Binder design against an ASCH domain-containing protein

The target is an ASCH domain-containing protein from Gammaproteobacteria.

Target sequence: MFQGGILKAISVVSPWGDMIASGEKTLEIRSWKPDVIPMMDVALVQNKAPLHQDGQEDPNGYVVAIIDIVGCKPWIIEDSRQGGCDESEFISGYLAWEISNVRKLSKQVNVTAKRKFYTLTNSEAKAIAKWSET

Starting design, a 66-residue minibinder: DEEEEIRREILEILKILQKRYDKFKKILKFLEENNGSFAAIAEVEEILKILRAAMRKLDFMLPTDQ

Here is the predicted structure of the unmutated complex.
Amino acid sequence: MFQGGILKAISVVSPWGDMIASGEKTLEIRSWKPDVIPMMDVALVQNKAPLHQDGQEDPNGYVVAIIDIVGCKPWIIEDSRQGGCDESEFISGYLAWEISNVRKLSKQVNVTAKRKFYTLTNSEAKAIAKWSET
Amino acid sequence: DEEEEIRREILEILKILQKRYDKFKKILKFLEENNGSFAAIAEVEEILKILRAAMRKLDFMLPTDQ
């Protein structure tokens, strides 16, 4: 349960966030590592418009879950399905972030999606705290 | 300049695929909630898998790693 304070967020493009929220995908695949591990109570934001340049934002993001990021390891072909793909879709050279403790929201919270880790506004964090209890 | 055009085309295709994916997710939900046949559900699930695979391949072509 999120208890307030500064809320960090990370964005993923649709539909990979829904797959994390459902438990179908337990590894988030990135070429870079989190600043700290473990990182608790991270808002997982899903958006449709891929953010491919610094400074790009998508105002149509929404929080699909609150997650904990508990590990980071090389992504290997044997873990493809946990990363949300078949082995035929595997590409080496990435890191797998281990996702744990997925907590869905009872109501959709719209947030602006940004690149990398970012801090949600106070109003966004308040809305998430309100709807994080099922 | 050619790279920019190709990137814009890939982004547009991703938008189209995401839109189709959303529509088939709605169809899947409808079938599940209205006693749809096992066969129809399996067909929609396969379509969703194909769409995800296509989106993943295109996503790896972009330096979007957001």
């Amino acid at each position: 349960m999120f208890q307030g304070g500064i809320l960090k967020a990370i964005s993923v493009v649709s539909p990979w966030g829904d797959m994390i929220a459902s438990g179908e995908k337990t590894l988030e695949i990135r070429s870079w590592k989190p600043d700290v591990i473990p990182m608790m109570d991270v808002a997982l934001v899903q958006n449709k418009a891929p953010l491919h340049q610094d400074g790009q934002e998508d105002p149509n993001g929404y929080v699909v879950a609150i997650i904990d990021i508990v590990g980071c390891k090389p992504w290997i072909i044997e873990d493809s399905r946990q990363g949300g793909c078949d082995e035929s879709e595997f590409i080496s050279g990435y890191l797998a972030w281990e996702i744990s403790n997925v907590r869905k929201l009872s109501k959709q919270v719209n947030v602006t999606a940004k690149r990398k880790f970012y801090t949600l506004t106070n109003s966004e964090a308040k809305a998430i705290a309100k709807w994080s209890e099922t | 300049d050619e790279e920019e055009e190709i990137r814009r085309e890939i982004l547009e295709i991703l938008k189209i695929l995401q839109k189709r994916y959303d529509k088939f997710k709605k169809i899947l939900k409808f079938l599940e909630e209205n006693n749809g046949s096992f066969a129809a559900i399996a067909e929609v699930e396969e379509i969703l898998k194909i769409l995800r695979a296509a989106m993943r391949k295109l996503d790896f072509m972009l330096p979007t790693d957001q």

All structures and changes in binding described here are computed predictions, not measurements.

The first variant combines Arg56→Trp in the binder's second helix with Thr64→Ser in its C-terminal loop, and predicted affinity improves. Arg56 lies against target Trp16 and hydrogen-bonds to the Gly83 backbone, but sits near the like charge of target Lys25. Tryptophan removes that charge, touches target Trp16, Trp75, Gly83, Gly84 and Cys85, and hydrogen-bonds to the Glu89 backbone. Ser64 gives up contacts with target His52 and Arg115, while binder Asp59 and Leu62 pick up target Trp16 and Pro50, respectively. The ring plausibly suits its aromatic surroundings, though neither mutation is tested alone. Both enter the working design.

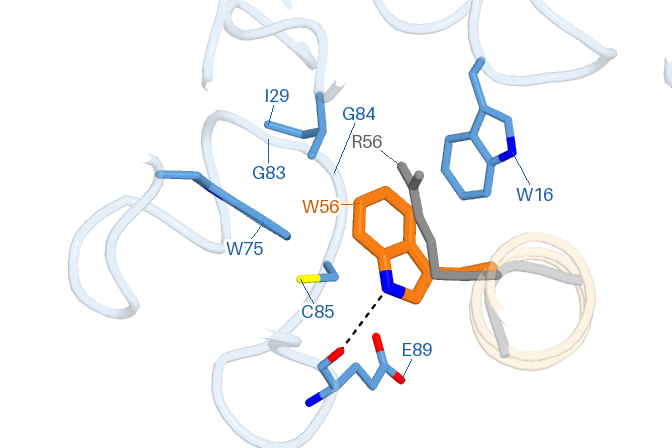
Arg56→Trp near target Trp16, Trp75 and Glu89, with the old side chain gray, the new one orange and target residues blue. The close-ups each come from a single predicted structure, whose polar contacts are dashed; some don't hold up in repeat predictions, and the text doesn't count them.

With Trp56→Asn, the predicted interface is likely far worse than the working design's. The binder can no longer be placed reliably on the target. A short polar amide probably cannot replace the broad ring against target Trp16, Trp75 and Cys85, and Trp56 stays.

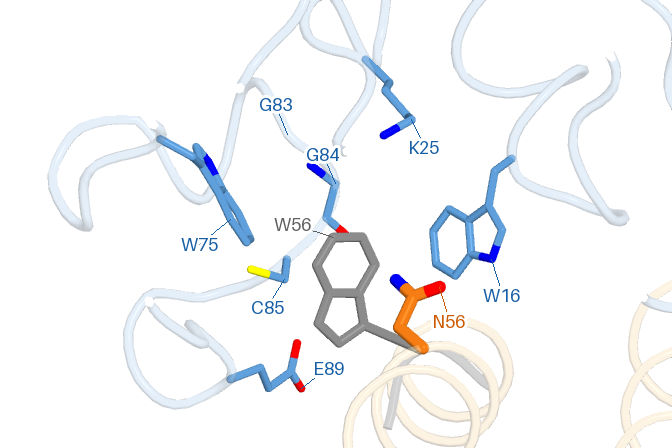
Trp56→Asn laid onto the earlier design's pose, near target Trp16, Lys25 and Trp75.

Modeled together, Met55→Asn and Phe60→Ala in the second helix seem to hurt binding badly. In the working design, Met55 rests on target Pro15 and Phe60 on target Ile91 and Tyr94. Both replacements remove nonpolar surface, which may be why no dependable complex emerges. Either could be responsible, and both are dropped.

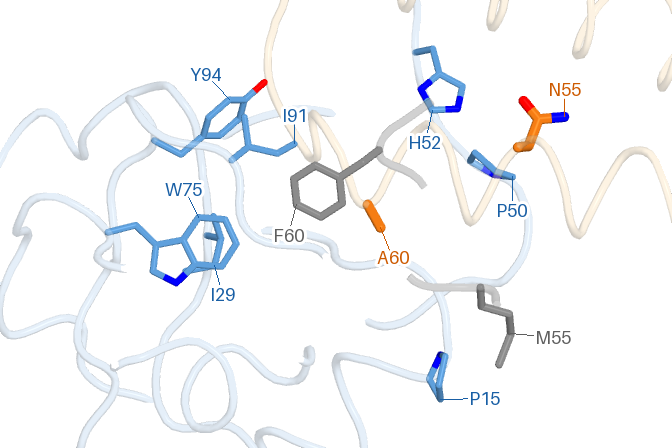
Met55→Asn and Phe60→Ala, with target Pro15, Ile91 and Tyr94.

The Trp56→Phe variant looks, in prediction, about as good a binder as the working design. Phenylalanine still meets target Trp16, Trp75, Gly84 and Cys85, but loses Gly83 and the hydrogen bond to the Glu89 backbone. This suggests that aromatic packing matters more here than that bond. The working design keeps tryptophan.

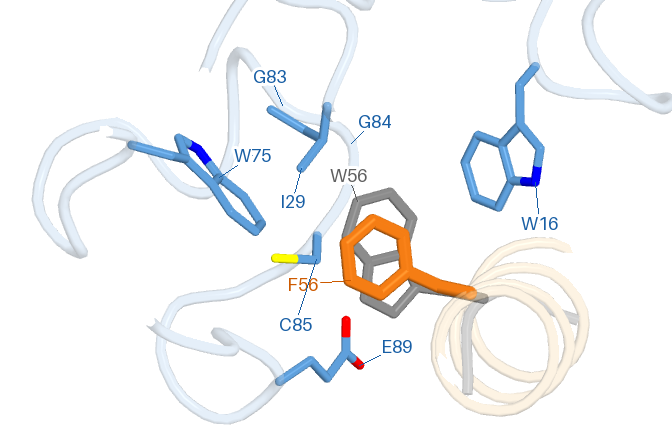
Trp56→Phe among target Trp16, Trp75, Gly84 and Cys85.

When Arg52→Val and Phe60→Tyr are modeled in the second helix, the complex is greatly destabilized. Arg52 normally stretches along target Trp16 and Met19, a reach valine lacks, while tyrosine adds a hydroxyl to the ring that meets target Ile91 and Tyr94. Either change could be costly, but there is no trustworthy structure to tell them apart. Neither is kept.

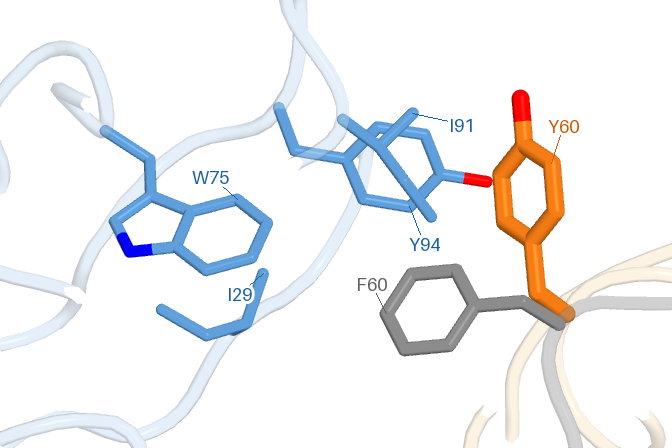
Phe60→Tyr beside target Ile29, Trp75, Ile91 and Tyr94.

Following Arg52→Tyr alone, the binder is expected to hold the target far less tightly. Its placement becomes uncertain, so the new contacts are unknown. A rigid ring apparently cannot stand in for arginine beside target Trp16 and Met19, perhaps because the site needs a flexible chain, a positive charge or both. Arg52 remains.

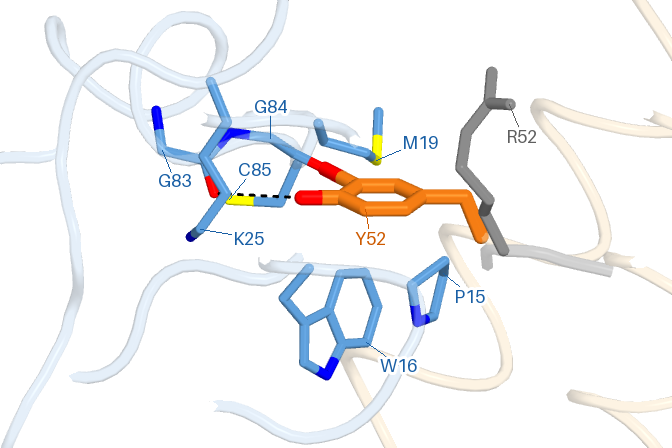
Arg52→Tyr near target Pro15, Trp16 and Met19.

For Gln18→Thr in the first helix together with Trp56→Ile, predicted affinity is severely compromised. Gln18 hydrogen-bonds to the backbones of target Ser14 and Lys48, which threonine is probably too short to bridge, and isoleucine removes the ring beside target Trp16 and Trp75. No convincing bound arrangement results, and the pair is set aside.

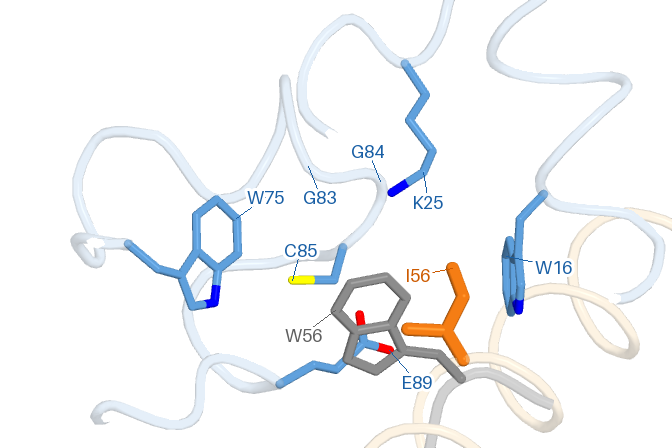
Trp56→Ile with target Trp16, Lys25, Trp75 and Cys85.

With Trp56→Ile by itself, the computed interface is again likely far worse than the working design's. The binder finds no clear position, so this mutation suffices for a large loss and the cost of Gln18→Thr remains unknown. Since phenylalanine is tolerated and isoleucine is not, the surface around target Trp16 and Trp75 appears to need a flat ring beyond mere hydrophobicity. Trp56 is retained.

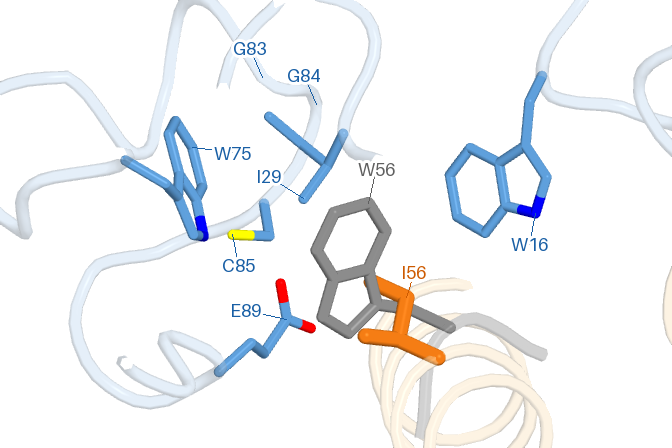
Trp56→Ile with target Trp16, Ile29, Trp75 and Glu89.

The pairing of Asp22→Asn in the first helix and Lys57→Val in the second seems to weaken predicted binding sharply. Asparagine removes the charge behind Asp22's salt bridge to target Lys48. Lys57 only grazes target Glu89, but valine is less favorable in a helix. The modeled complex is too uncertain to separate these explanations, and both mutations are discarded.

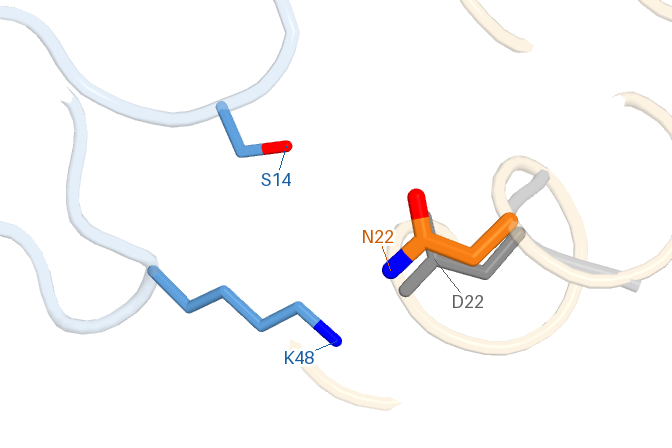
Asp22→Asn laid onto the earlier design's pose, beside target Ser14 and Lys48.

The Leu11→Val variant, altered in the first helix, looks like a better binder than the working design in prediction. Both side chains sit against target Pro50. Elsewhere, binder Gln18 gains packing against target Ser14, and binder Leu62 against target His52. The smaller side chain may let its neighbors settle closer to these target loops. Val11 joins the working design.

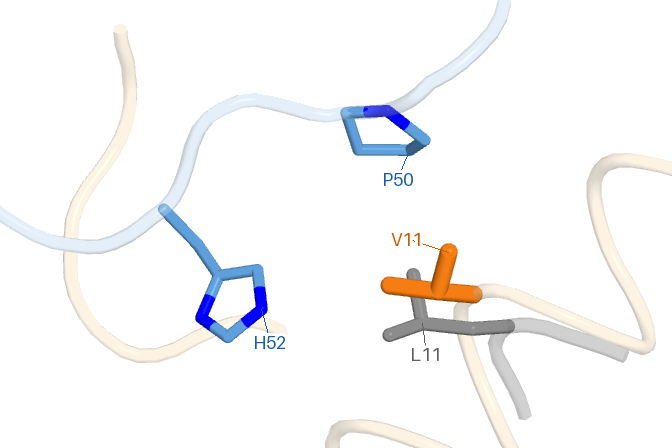
Leu11→Val beside target Pro50 and His52.

When Tyr21→Arg in the first helix and Gln66→Tyr at the C-terminus are modeled, the complex is strongly destabilized. Arg21 still touches target Pro15. Tyr66 keeps the hydrogen bonds to target Arg30, Asn47 and Lys116 and adds packing on Ser11, Val12 and Val13, but loses glutamine's bonds to the Ser11 and Leu51 backbones. Other contacts shift too: binder Lys49 loses its salt bridge to target Asp86, while binder Arg52 gains one to target Glu89. Losing the amide's hydrogen bonds or the ring against proline could explain the result. Neither mutation is adopted.

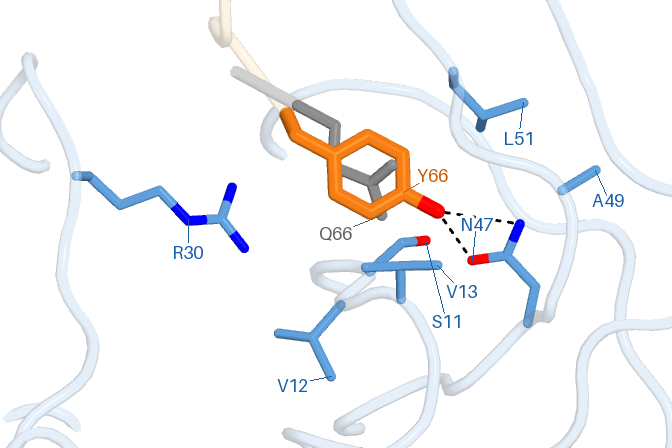
Gln66→Tyr among target Ser11, Val13, Arg30, Asn47 and Leu51.

Following Arg52→Gln and Ala53→Gln in the second helix, the binder is predicted to bind far less tightly. No reliable complex is obtained. The first mutation shortens and neutralizes the side chain along target Trp16 and Met19, and the second may crowd target Glu89, where alanine fits closely. Their shares are unknown, and the working design is unchanged.

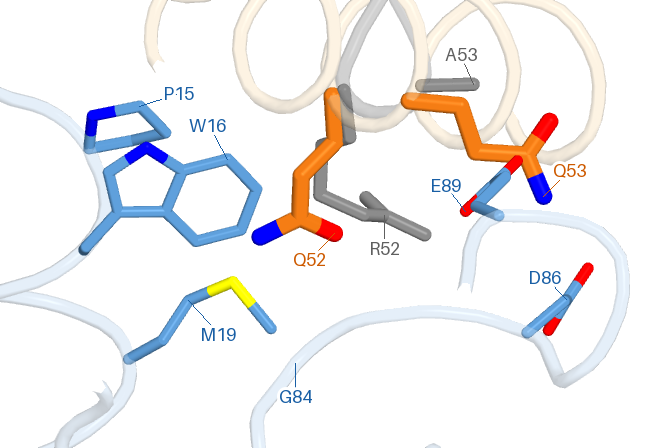
Arg52→Gln and Ala53→Gln laid onto the earlier design's pose, near target Trp16, Met19 and Glu89.

For Lys15→Leu in the first helix with Asp59→Lys in the second, predicted affinity is improved. Lys15 touches only target Ala49, whereas leucine also lies against target Lys48 and removes a positive charge near it. Lys59 exchanges aspartate's hydrogen bond to target Trp16 for packing, which suits a long cationic side chain beside an aromatic ring. Binder Met55 gains target Trp16, and binder Arg52 shifts from it to target Pro15. The salt bridge to target Asp86 and binder Trp56's contact with target Gly83 are lost. Better packing at either site may account for the gain, and both mutations are carried forward.

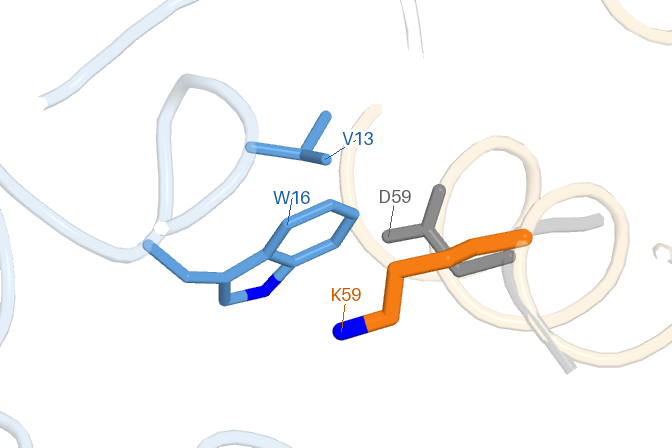
Asp59→Lys beside target Val13 and Trp16.

With Phe38→Glu in the second helix, the predicted interface is likely on a par with the working design's. Neither residue makes lasting contact with the target, which probably explains why so large a chemical change matters so little. Phe38 stays.

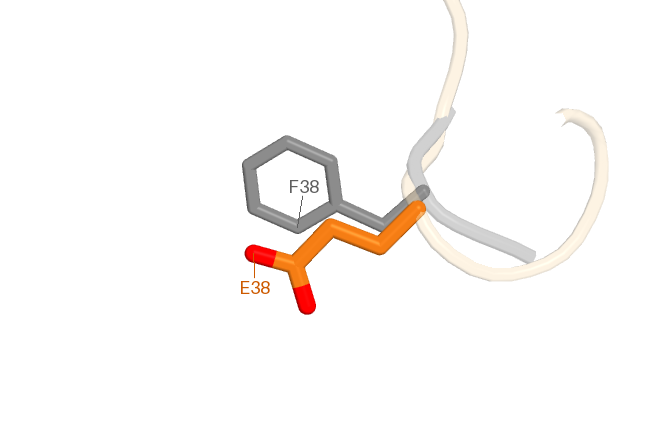
Phe38→Glu, with no target residue close enough to be drawn.

In the model, Asp22→Glu seems neutral for binding. The longer side chain preserves the salt bridge from the first helix to target Lys48, suggesting that the flexible lysine accommodates either acid. The working design keeps Asp22.

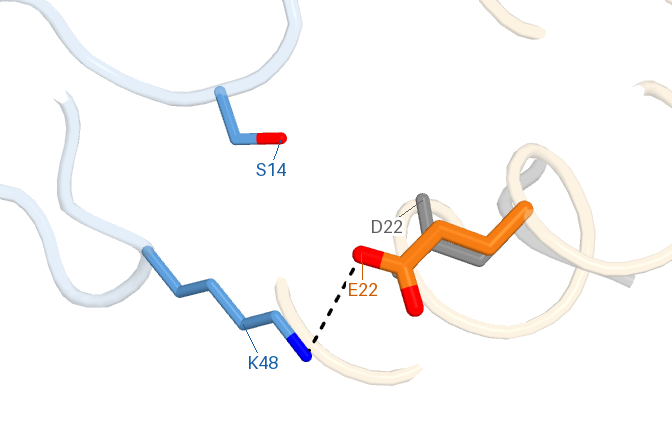
Asp22→Glu beside target Ser14 and Lys48.

The Lys49→Arg variant, altered in the second helix, looks neither better nor worse than the working design in predicted binding. Lys49 by now only brushes target Asp86. Arginine restores the salt bridge, and binder Trp56 gains contact with target Gly84. The ion pair may add little because water competes for both charges, and the mutation is not kept.

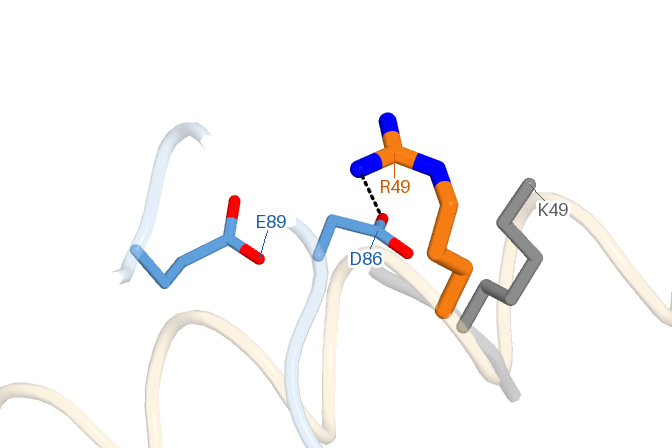
Lys49→Arg near target Asp86 and Glu89.

The best design overall carries Leu11→Val, Lys15→Leu, Arg56→Trp, Asp59→Lys and Thr64→Ser. It is predicted to bind far better than the starting design, and its interface is modeled with confidence.

Final sequence: DEEEEIRREIVEILLILQKRYDKFKKILKFLEENNGSFAAIAEVEEILKILRAAMWKLKFMLPSDQ

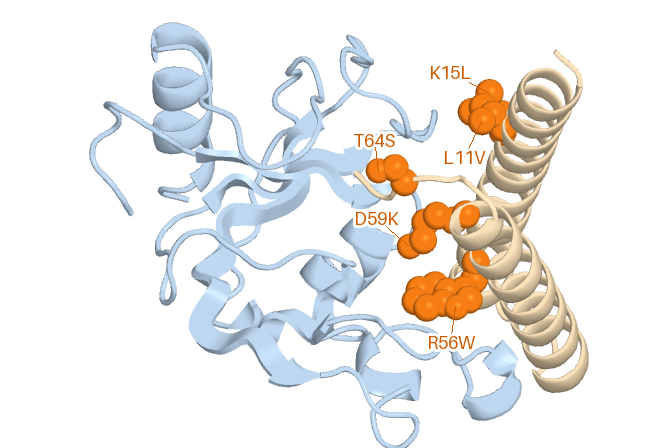
The whole final complex, with the target pale blue, the binder pale orange and side chains that differ from the start as orange spheres.

The predictions most clearly favor an aromatic ring at binder position 56, against target Trp16, Trp75 and Cys85. Tryptophan and phenylalanine both serve, while asparagine and isoleucine should be avoided. They also favor keeping Arg52 beside target Pro15 and Met19, although only its replacement by tyrosine is tested alone. On evidence from paired mutations, the rest of this helix does best with a small Ala53, nonpolar Met55 and Phe60, and Lys59 against target Trp16.

On the first helix, the predictions prefer valine to leucine at position 11, against target Pro50. The favored design surrounds target Lys48 with nonpolar Leu15, the backbone-binding amide of Gln18 and an acid at position 22, where aspartate and glutamate do about equally well. It also keeps Tyr21 on target Pro15 and the hydrogen-bonding Gln66 at the C-terminus, since replacing them together with arginine and tyrosine is costly. Little is expected from changing binder position 38 or restoring the salt bridge to target Asp86. Overall, the predictions favor preserving aromatic packing and hydrogen bonds to the target's backbone, and avoiding short or polar replacements where the second helix meets the target's aromatic residues.